Engineer: The target is the ribonuclease VapC from Pseudomonadota.

Target sequence: MLRYMLDTNICIALLKGRAQKLQNRCNEEAAGLCISSITLYELQTGVEKSRMRVKSQALLHALLANLPVTGFDEAAAVHSGEIRGHLEKQGTPIGPCDTLIAGHARSTGLIIVTDNEKEFRRVDGLIVENWLRV

Starting nanobody, numbered sequentially along the chain: QVQLVESGGGLVQAGGSLRLSCAASGFTGRILATAWYRQAPGKEREWVAAIYSRGGLTRYADSVKGRFTISRDNAKNTVYLQMNSLKPEDTAVYYCNVLTDGRGFETDEYWGQGTQVTVSA

In silico complex, binder last:
């Protein structure tokens, strides 16, 4: 049963291999992890911009072999629109892709795992964890 | 023991064709990607083409698009580079490069010894 959605920055940290505690926690929770297709879009963009495209693509494929991609669907879009509208009216917007990821996590009842806690905690009804901080 | 064996290099006249093979054996991890690189004398090694296990994705350097085709025979665990319409500037040592699953979210990288391709004017 899925429980956690990793954001893009957490995935980048995993790809760089610099966070052993993060990797250990991901291994412990492996069956419950996923990423949004929005995160996949962002990671693929990084591959296309990389000087080491072959290695970057292979690393992304290694990540995807262990992390199911959850499709961004109608429910995710509705939640994301509500989040964006609310935050813009308050003058406290978050990044466009972060908004989509937040709506996706909320629409599926998943906990978001991120290093960008301050922004994601602006989203009502979203449980936020940071596995880069003990 | 991991082995990558390139073959199919040689001397060919401009306009001709060669087919390179990269046979892989002894791998314990999953092969994620196989790529060809080339290095001409006095130049840096440059990427030529890649094929990925996920989705059968292929990619080519602009200098070889439309002339080279990368393909895979999974039964033989061999990747081929079909090189058509060869030019003198394609002259180089061609290297097979394999990326496999490593521990965690890492990859392991392996290189072959290279095979010489020489294209005469």

Analyst: All structures and outcomes here are computed rather than measured, with binding judged from the predicted interfaces.

Engineer: The first round makes R54Y and G55D in the nanobody's CDR2, and T107I in CDR3. R54 lies against target H61 and L64, G55 has no stable contact, and T107 touches target L59. What happens?

Analyst: The modelled interface improves, and this becomes the baseline. Y54 keeps the arginine's partners, D55 grazes target H61, and I107 covers target A58 as well as L59. Binder F105 gains target A62, though binder L57 and R59 lose some contacts. A ring and a larger hydrocarbon plausibly suit these largely nonpolar helical patches, but no replacement can be credited alone.

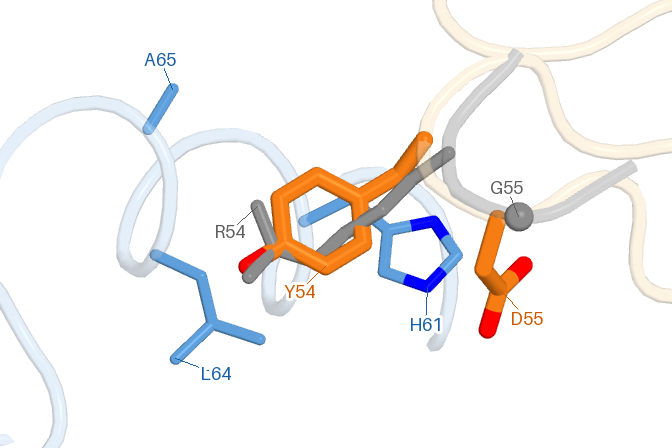
R54Y and G55D beside target H61, L64 and A65, with old side chains gray, new ones orange and target residues blue. These views use one predicted model apiece and draw its polar contacts as dashes; the text follows the consensus of the predictions, so the two can differ.

Engineer: Next come Y52I and D55Q, both in CDR2. Y52 spans target V54, Q57 and H61, while D55 only brushes H61.

Analyst: Predicted affinity decreases sharply, and the nanobody binds in a different modelled pose. I52 now meets target A62, and Q55 hydrogen-bonds to target N66. The broad tyrosine ring may have been holding the earlier orientation.

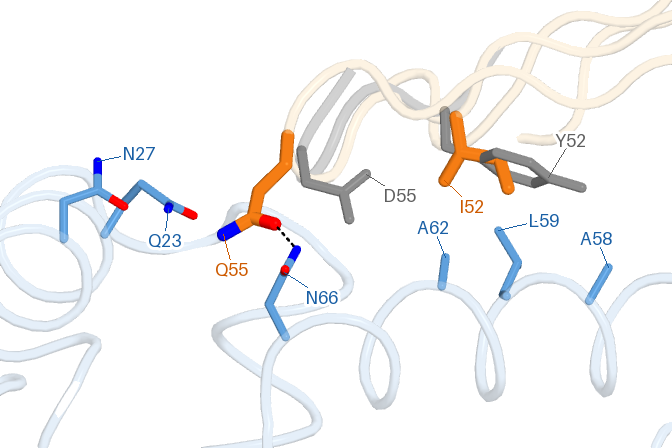
Y52I and D55Q in an overlay of the two binders, near target A58, L59, A62 and N66.

Engineer: What about Y52W with F105L? Y52 has those same three partners, and F105 in CDR3 rests on target L14, A62 and L63.

Analyst: The modelled interface deteriorates greatly, with no reliable pose from which to read contacts. Tryptophan could be too bulky at 52, or leucine could fill less of the hydrophobic patch at 105.

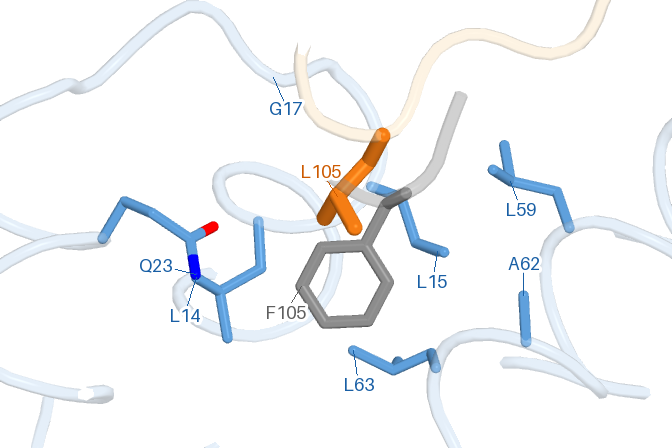
F105L with target L14, L15, A62 and L63.

Engineer: Now three CDR2 replacements: A50S, Y52R and Y54F. A50 touches target V54, Y52 covers V54, Q57 and H61, and Y54 contacts H61 and L64.

Analyst: There is a large decrease in predicted affinity, and the nanobody's placement is uncertain. A hydroxyl and a positive charge may both sit poorly beside the target's nonpolar V54. The effect of removing the hydroxyl from binder Y54 can't be separated out.

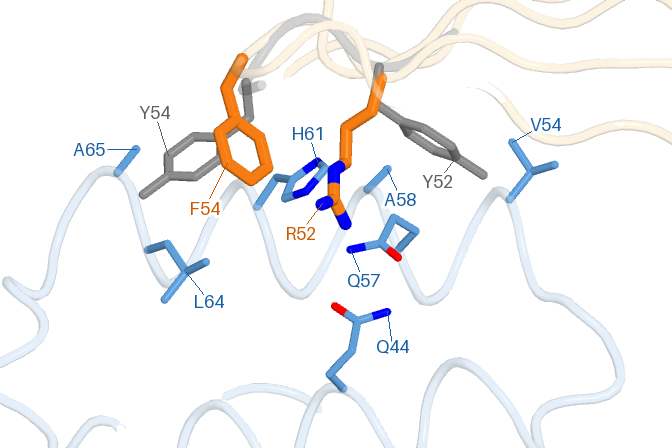
Y52R and Y54F superimposed on the baseline pose, with target V54, Q57, H61 and L64.

Engineer: How does A33V with Y54A fare? A33 in CDR1 just reaches target V54 and A58, and Y54 leans on target H61 and L64.

Analyst: The modelled interface deteriorates markedly, and no dependable pose emerges. Alanine at 54 presumably gives up the ring's packing, while branched valine at 33 may crowd a tight spot.

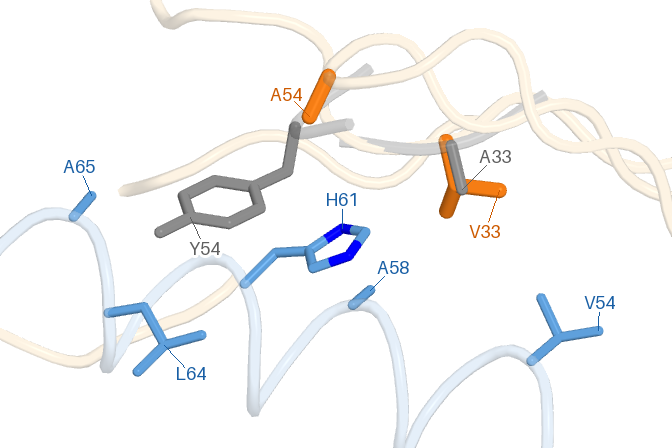
Y54A and A33V with target V54, A58, H61 and L64.

Engineer: Take F105I and I107V in CDR3. F105 contacts target L14, A62 and L63, and I107 contacts target A58 and L59.

Analyst: Predicted affinity decreases steeply, leaving the binding arrangement unresolved. Both replacements stay hydrophobic but shrink, which suggests that this surface needs reach and shape as well as greasiness.

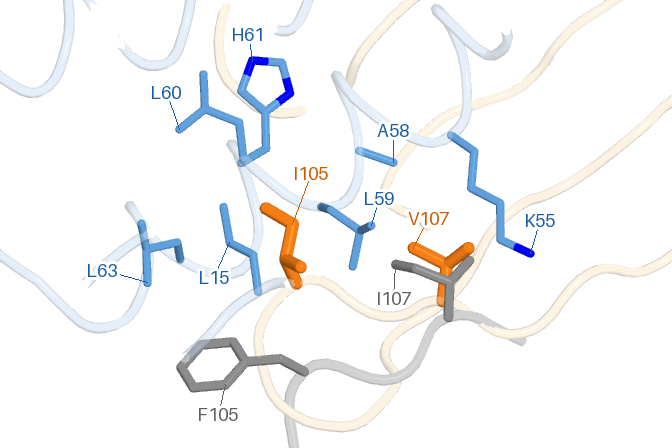
F105I and I107V overlaid on the baseline pose, near target L15, A58, L59 and L63.

Engineer: And Y52N with L99W? Y52 sits on target V54, Q57 and H61, and L99 in CDR3 sits on target V54 and K55.

Analyst: Here the modelled interface deteriorates severely, without a trustworthy pose. Both positions border target V54, so a small polar residue might leave a gap on one side while tryptophan overfills the other.

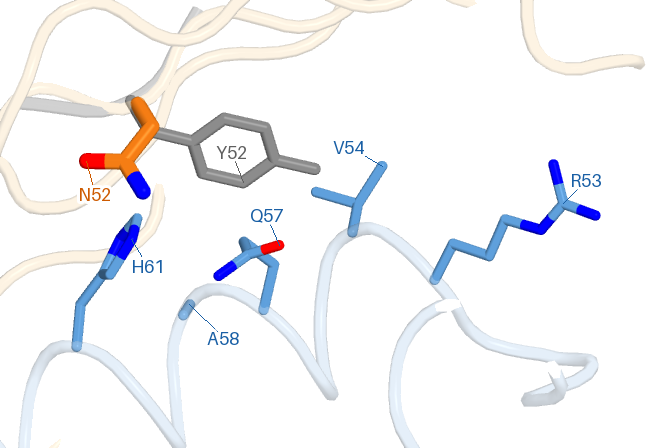
Y52N placed on the baseline pose, with target V54, Q57 and H61.

Engineer: This round combines A50G, Y52F and F105L. A50 touches target V54, Y52 touches V54, Q57 and H61, and F105 touches L14, A62 and L63.

Analyst: Predicted affinity decreases, though less than with Y52W and F105L. F52 and L105 keep their predecessors' partners, while G50 loses target V54. That missing methyl, the missing hydroxyl or the smaller side chain at 105 could each cost something. Since F105L is shared with the earlier variant, phenylalanine looks easier to accommodate at 52 than tryptophan, although A50G clouds the comparison.

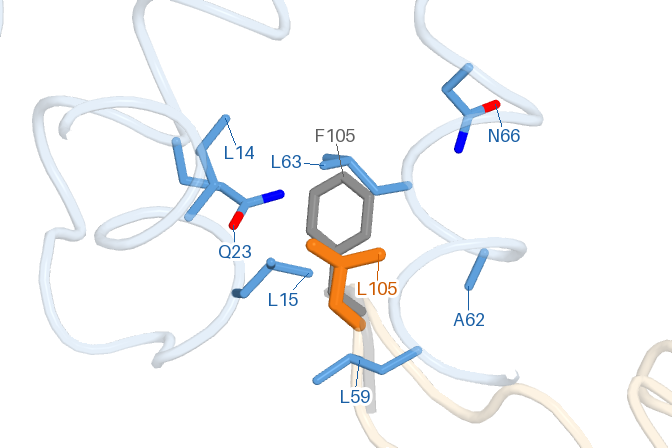
F105L beside target L14, A62, L63 and N66.

Engineer: Suppose Y54R restores the starting arginine, together with I107A. Y54 currently meets target H61 and L64, and I107 meets target A58 and L59.

Analyst: The modelled interface deteriorates. R54 still reaches both partners, but A107 holds only target L59, and binder F105 loses target A62. This hints that the first round's gain involved 54, 107 or both, since keeping D55 doesn't preserve the baseline's standing.

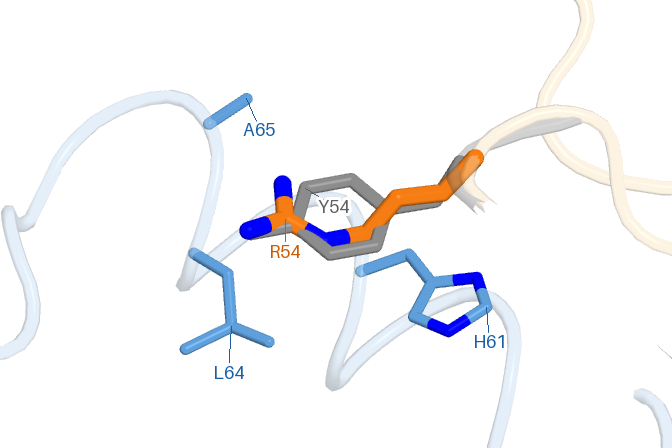
Y54R with target H61, L64 and A65.

Engineer: What of R30L, Y54W and I107Q? R30 in CDR1 skims target A65, Y54 lies on target H61 and L64, and I107 on target A58 and L59.

Analyst: A steep decrease in predicted affinity follows, with no convincing pose. Glutamine brings a polar amide to a hydrophobic patch, and tryptophan may not fit where tyrosine does, but the cause stays open.

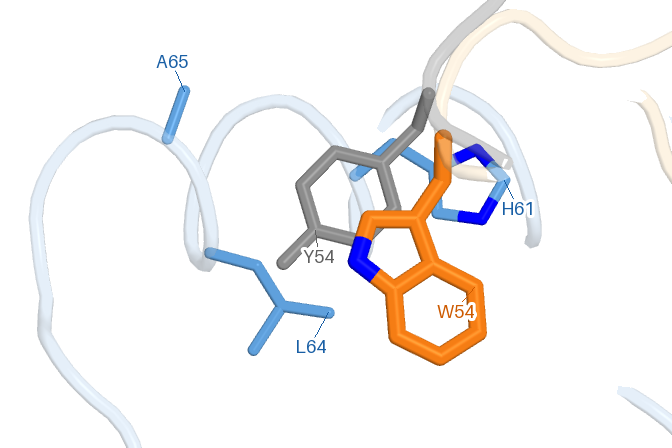
Y54W superimposed on the baseline pose, with target H61, L64 and A65.

Engineer: Next are Y52R, D55T and F105Y. Y52 contacts target V54, Q57 and H61, D55 lightly touches H61, and F105 contacts L14, A62 and L63.

Analyst: The modelled interface deteriorates drastically, and the pose can't be trusted. Y52R is the natural suspect, because both variants carrying it lose a clear pose. That leaves little to say about the other two replacements.

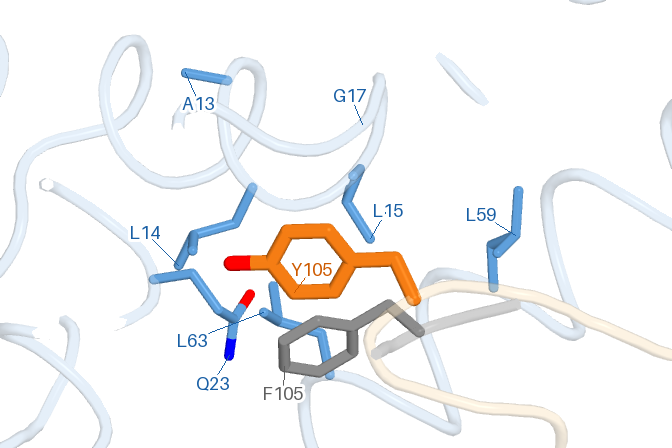
F105Y overlaid on the baseline pose, near target L14, L15 and L63.

Engineer: Then S53T in CDR2 and E106K in CDR3, where neither old residue makes a lasting target contact?

Analyst: Predicted affinity increases, and both replacements enter the baseline. Neither T53 nor K106 makes a lasting contact either, so contacts don't explain the gain. Loop shape or overall charge might contribute.

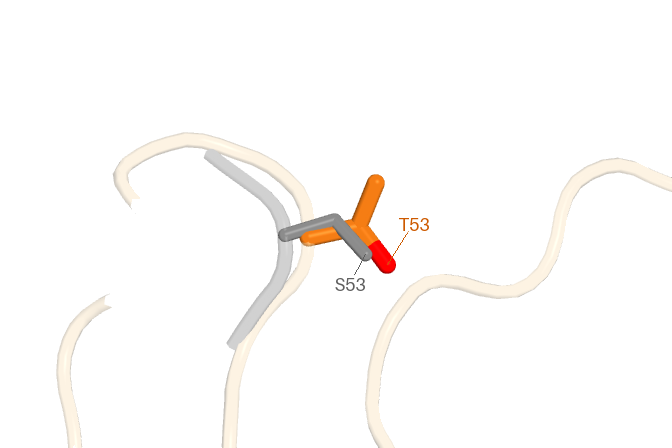
S53T, with no target residue near enough to be drawn.

Engineer: Consider A33D, Y52M and E109W. A33 grazes target V54 and A58, Y52 covers V54, Q57 and H61, and E109 in CDR3 forms a salt bridge with target K55.

Analyst: The modelled interface deteriorates heavily, yielding no reliable placement. Any of three things could be responsible: a charge beside nonpolar residues, a flexible chain in place of a ring, or removal of the acid that pairs with target K55.

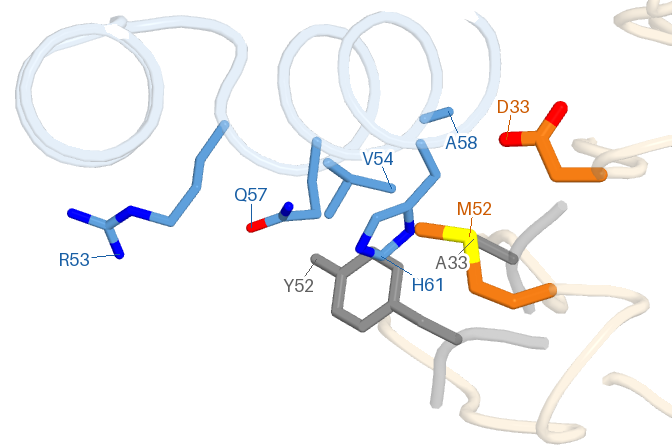
Y52M and A33D with target V54, Q57, A58 and H61.

Engineer: How about D101L with F105Y in CDR3? D101 only just meets target A62, and F105 rests on target L14, A62 and L63.

Analyst: The modelled interface improves, making this the new baseline. L101 settles against target A62. Y105 keeps the phenylalanine's partners, adds target L15 and hydrogen-bonds to target N66, while binder I107 loses target A58. Leucine probably suits the alanine surface better than an acid, and tyrosine adds a polar tip without giving up the ring. The two share the credit, but the earlier loss with F105Y now looks more likely due to its companions.

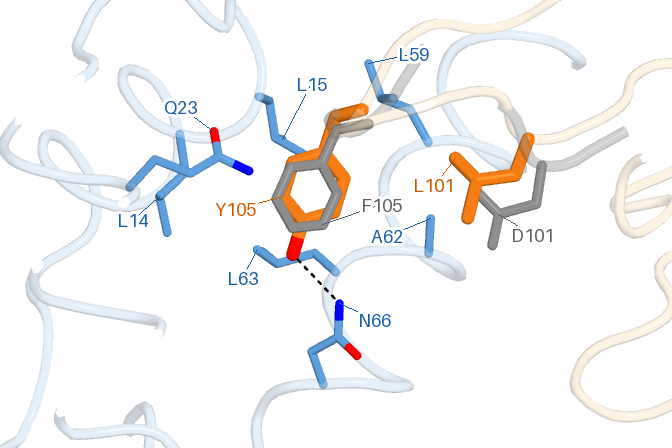
F105Y and D101L with target L14, L15, A62, L63 and N66.

Engineer: Now R59K and Y105W. R59 in CDR2 forms a salt bridge with target E48. Y105 contacts target L14, L15, A62 and L63, and hydrogen-bonds to N66.

Analyst: Predicted affinity decreases. K59 hardly reaches target E48. W105 touches target Q23, A62, L63 and N66, but loses L14, L15 and the hydrogen bond. Lysine seems to lack arginine's reach, and the larger ring appears to sit away from those two leucines.

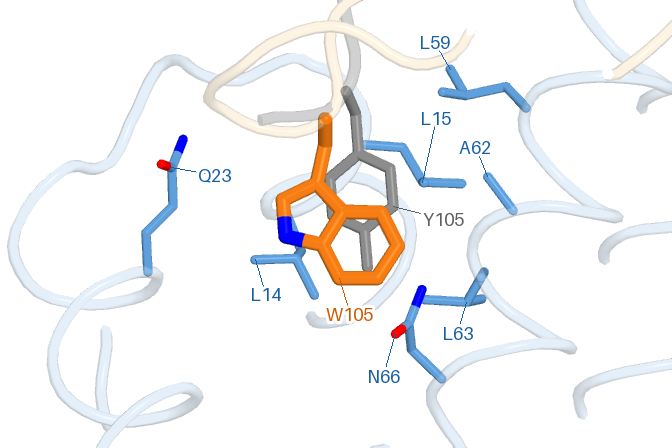
Y105W with target L14, L15, Q23, L63 and N66.

Engineer: What follows from Y54G, L101I and Y105W? Y54 now covers target H61, L64 and A65, L101 meets A62, and Y105 has its hydrophobic patch and its bond to N66.

Analyst: The modelled interface deteriorates substantially. G54 has no stable contact, I101 only grazes target A62, and W105 contacts just target Q23, L63 and N66. Packing thins at all three positions, which probably accounts for the size of the loss.

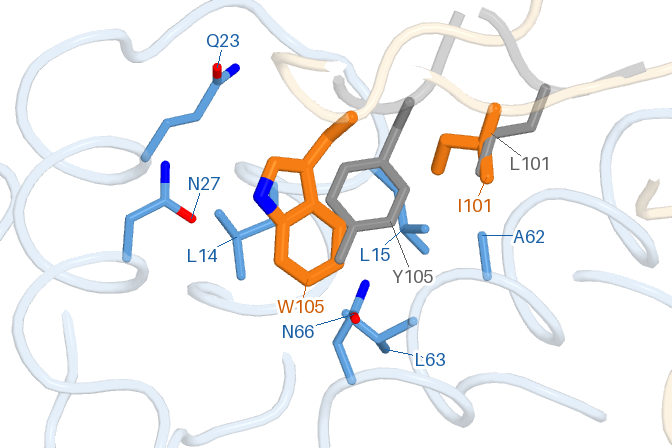
Y105W and L101I near target Q23, A62, L63 and N66.

Engineer: And R30S with Y54N? R30 brushes target A65, and Y54 lies across target H61, L64 and A65.

Analyst: Predicted affinity decreases. S30 makes no lasting contact. N54 touches and hydrogen-bonds to target H61, and binder D55 also bonds to it, but the packing on target L64 and A65 is gone. The added hydrogen bonds apparently don't repay the lost nonpolar coverage, though R30S may contribute.

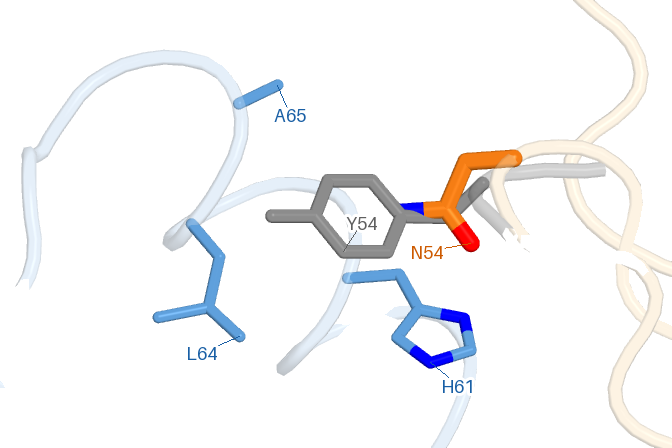
Y54N with target H61, L64 and A65.

Engineer: Which design comes out best overall?

Analyst: The one carrying S53T, R54Y, G55D, D101L, F105Y, E106K and T107I. Its modelled interface is confidently predicted and improves greatly on the start.

Final sequence: QVQLVESGGGLVQAGGSLRLSCAASGFTGRILATAWYRQAPGKEREWVAAIYTYDGLTRYADSVKGRFTISRDNAKNTVYLQMNSLKPEDTAVYYCNVLTLGRGYKIDEYWGQGTQVTVSA

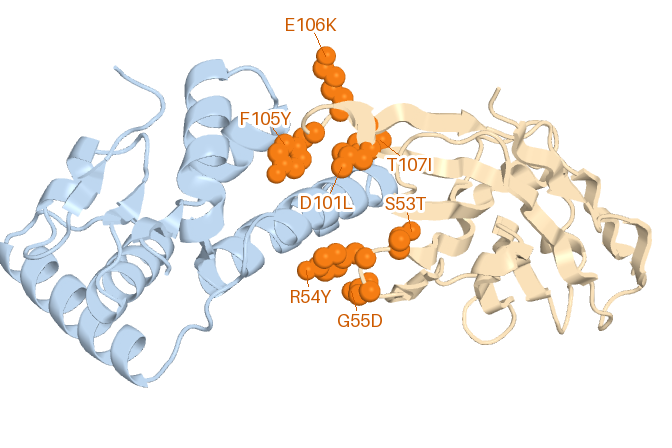
The whole final complex, with the target pale blue, the binder pale orange and side chains that differ from the start as orange spheres.

Engineer: So what does this target want from a binder?

Analyst: The predictions favor close, mostly hydrophobic coverage of its helical surface, with three tyrosines prominent. Binder Y52 spans target V54, Q57 and H61. Binder Y54 covers target H61, L64 and A65. Binder Y105 fits target L14, L15, A62 and L63 while hydrogen-bonding to N66.

Target V54 is enclosed by binder A35, W47, A50 and L99. Aliphatic side chains suit the neighboring surface, with binder L32 on target A58 and A62, L101 on A62, and I107 on K55 and L59. Two salt bridges complete the site, binder R59 to target E48 and binder E109 to target K55.

The predictions disfavor replacing Y52, as every variant doing so fares worse, and also tryptophan in place of any of the three tyrosines. Avoid too a small residue at 54, a nonaromatic one at 105, a smaller or polar one at 107, and disruption of either salt bridge. Because every round combines replacements, these preferences are inferred from patterns across variants.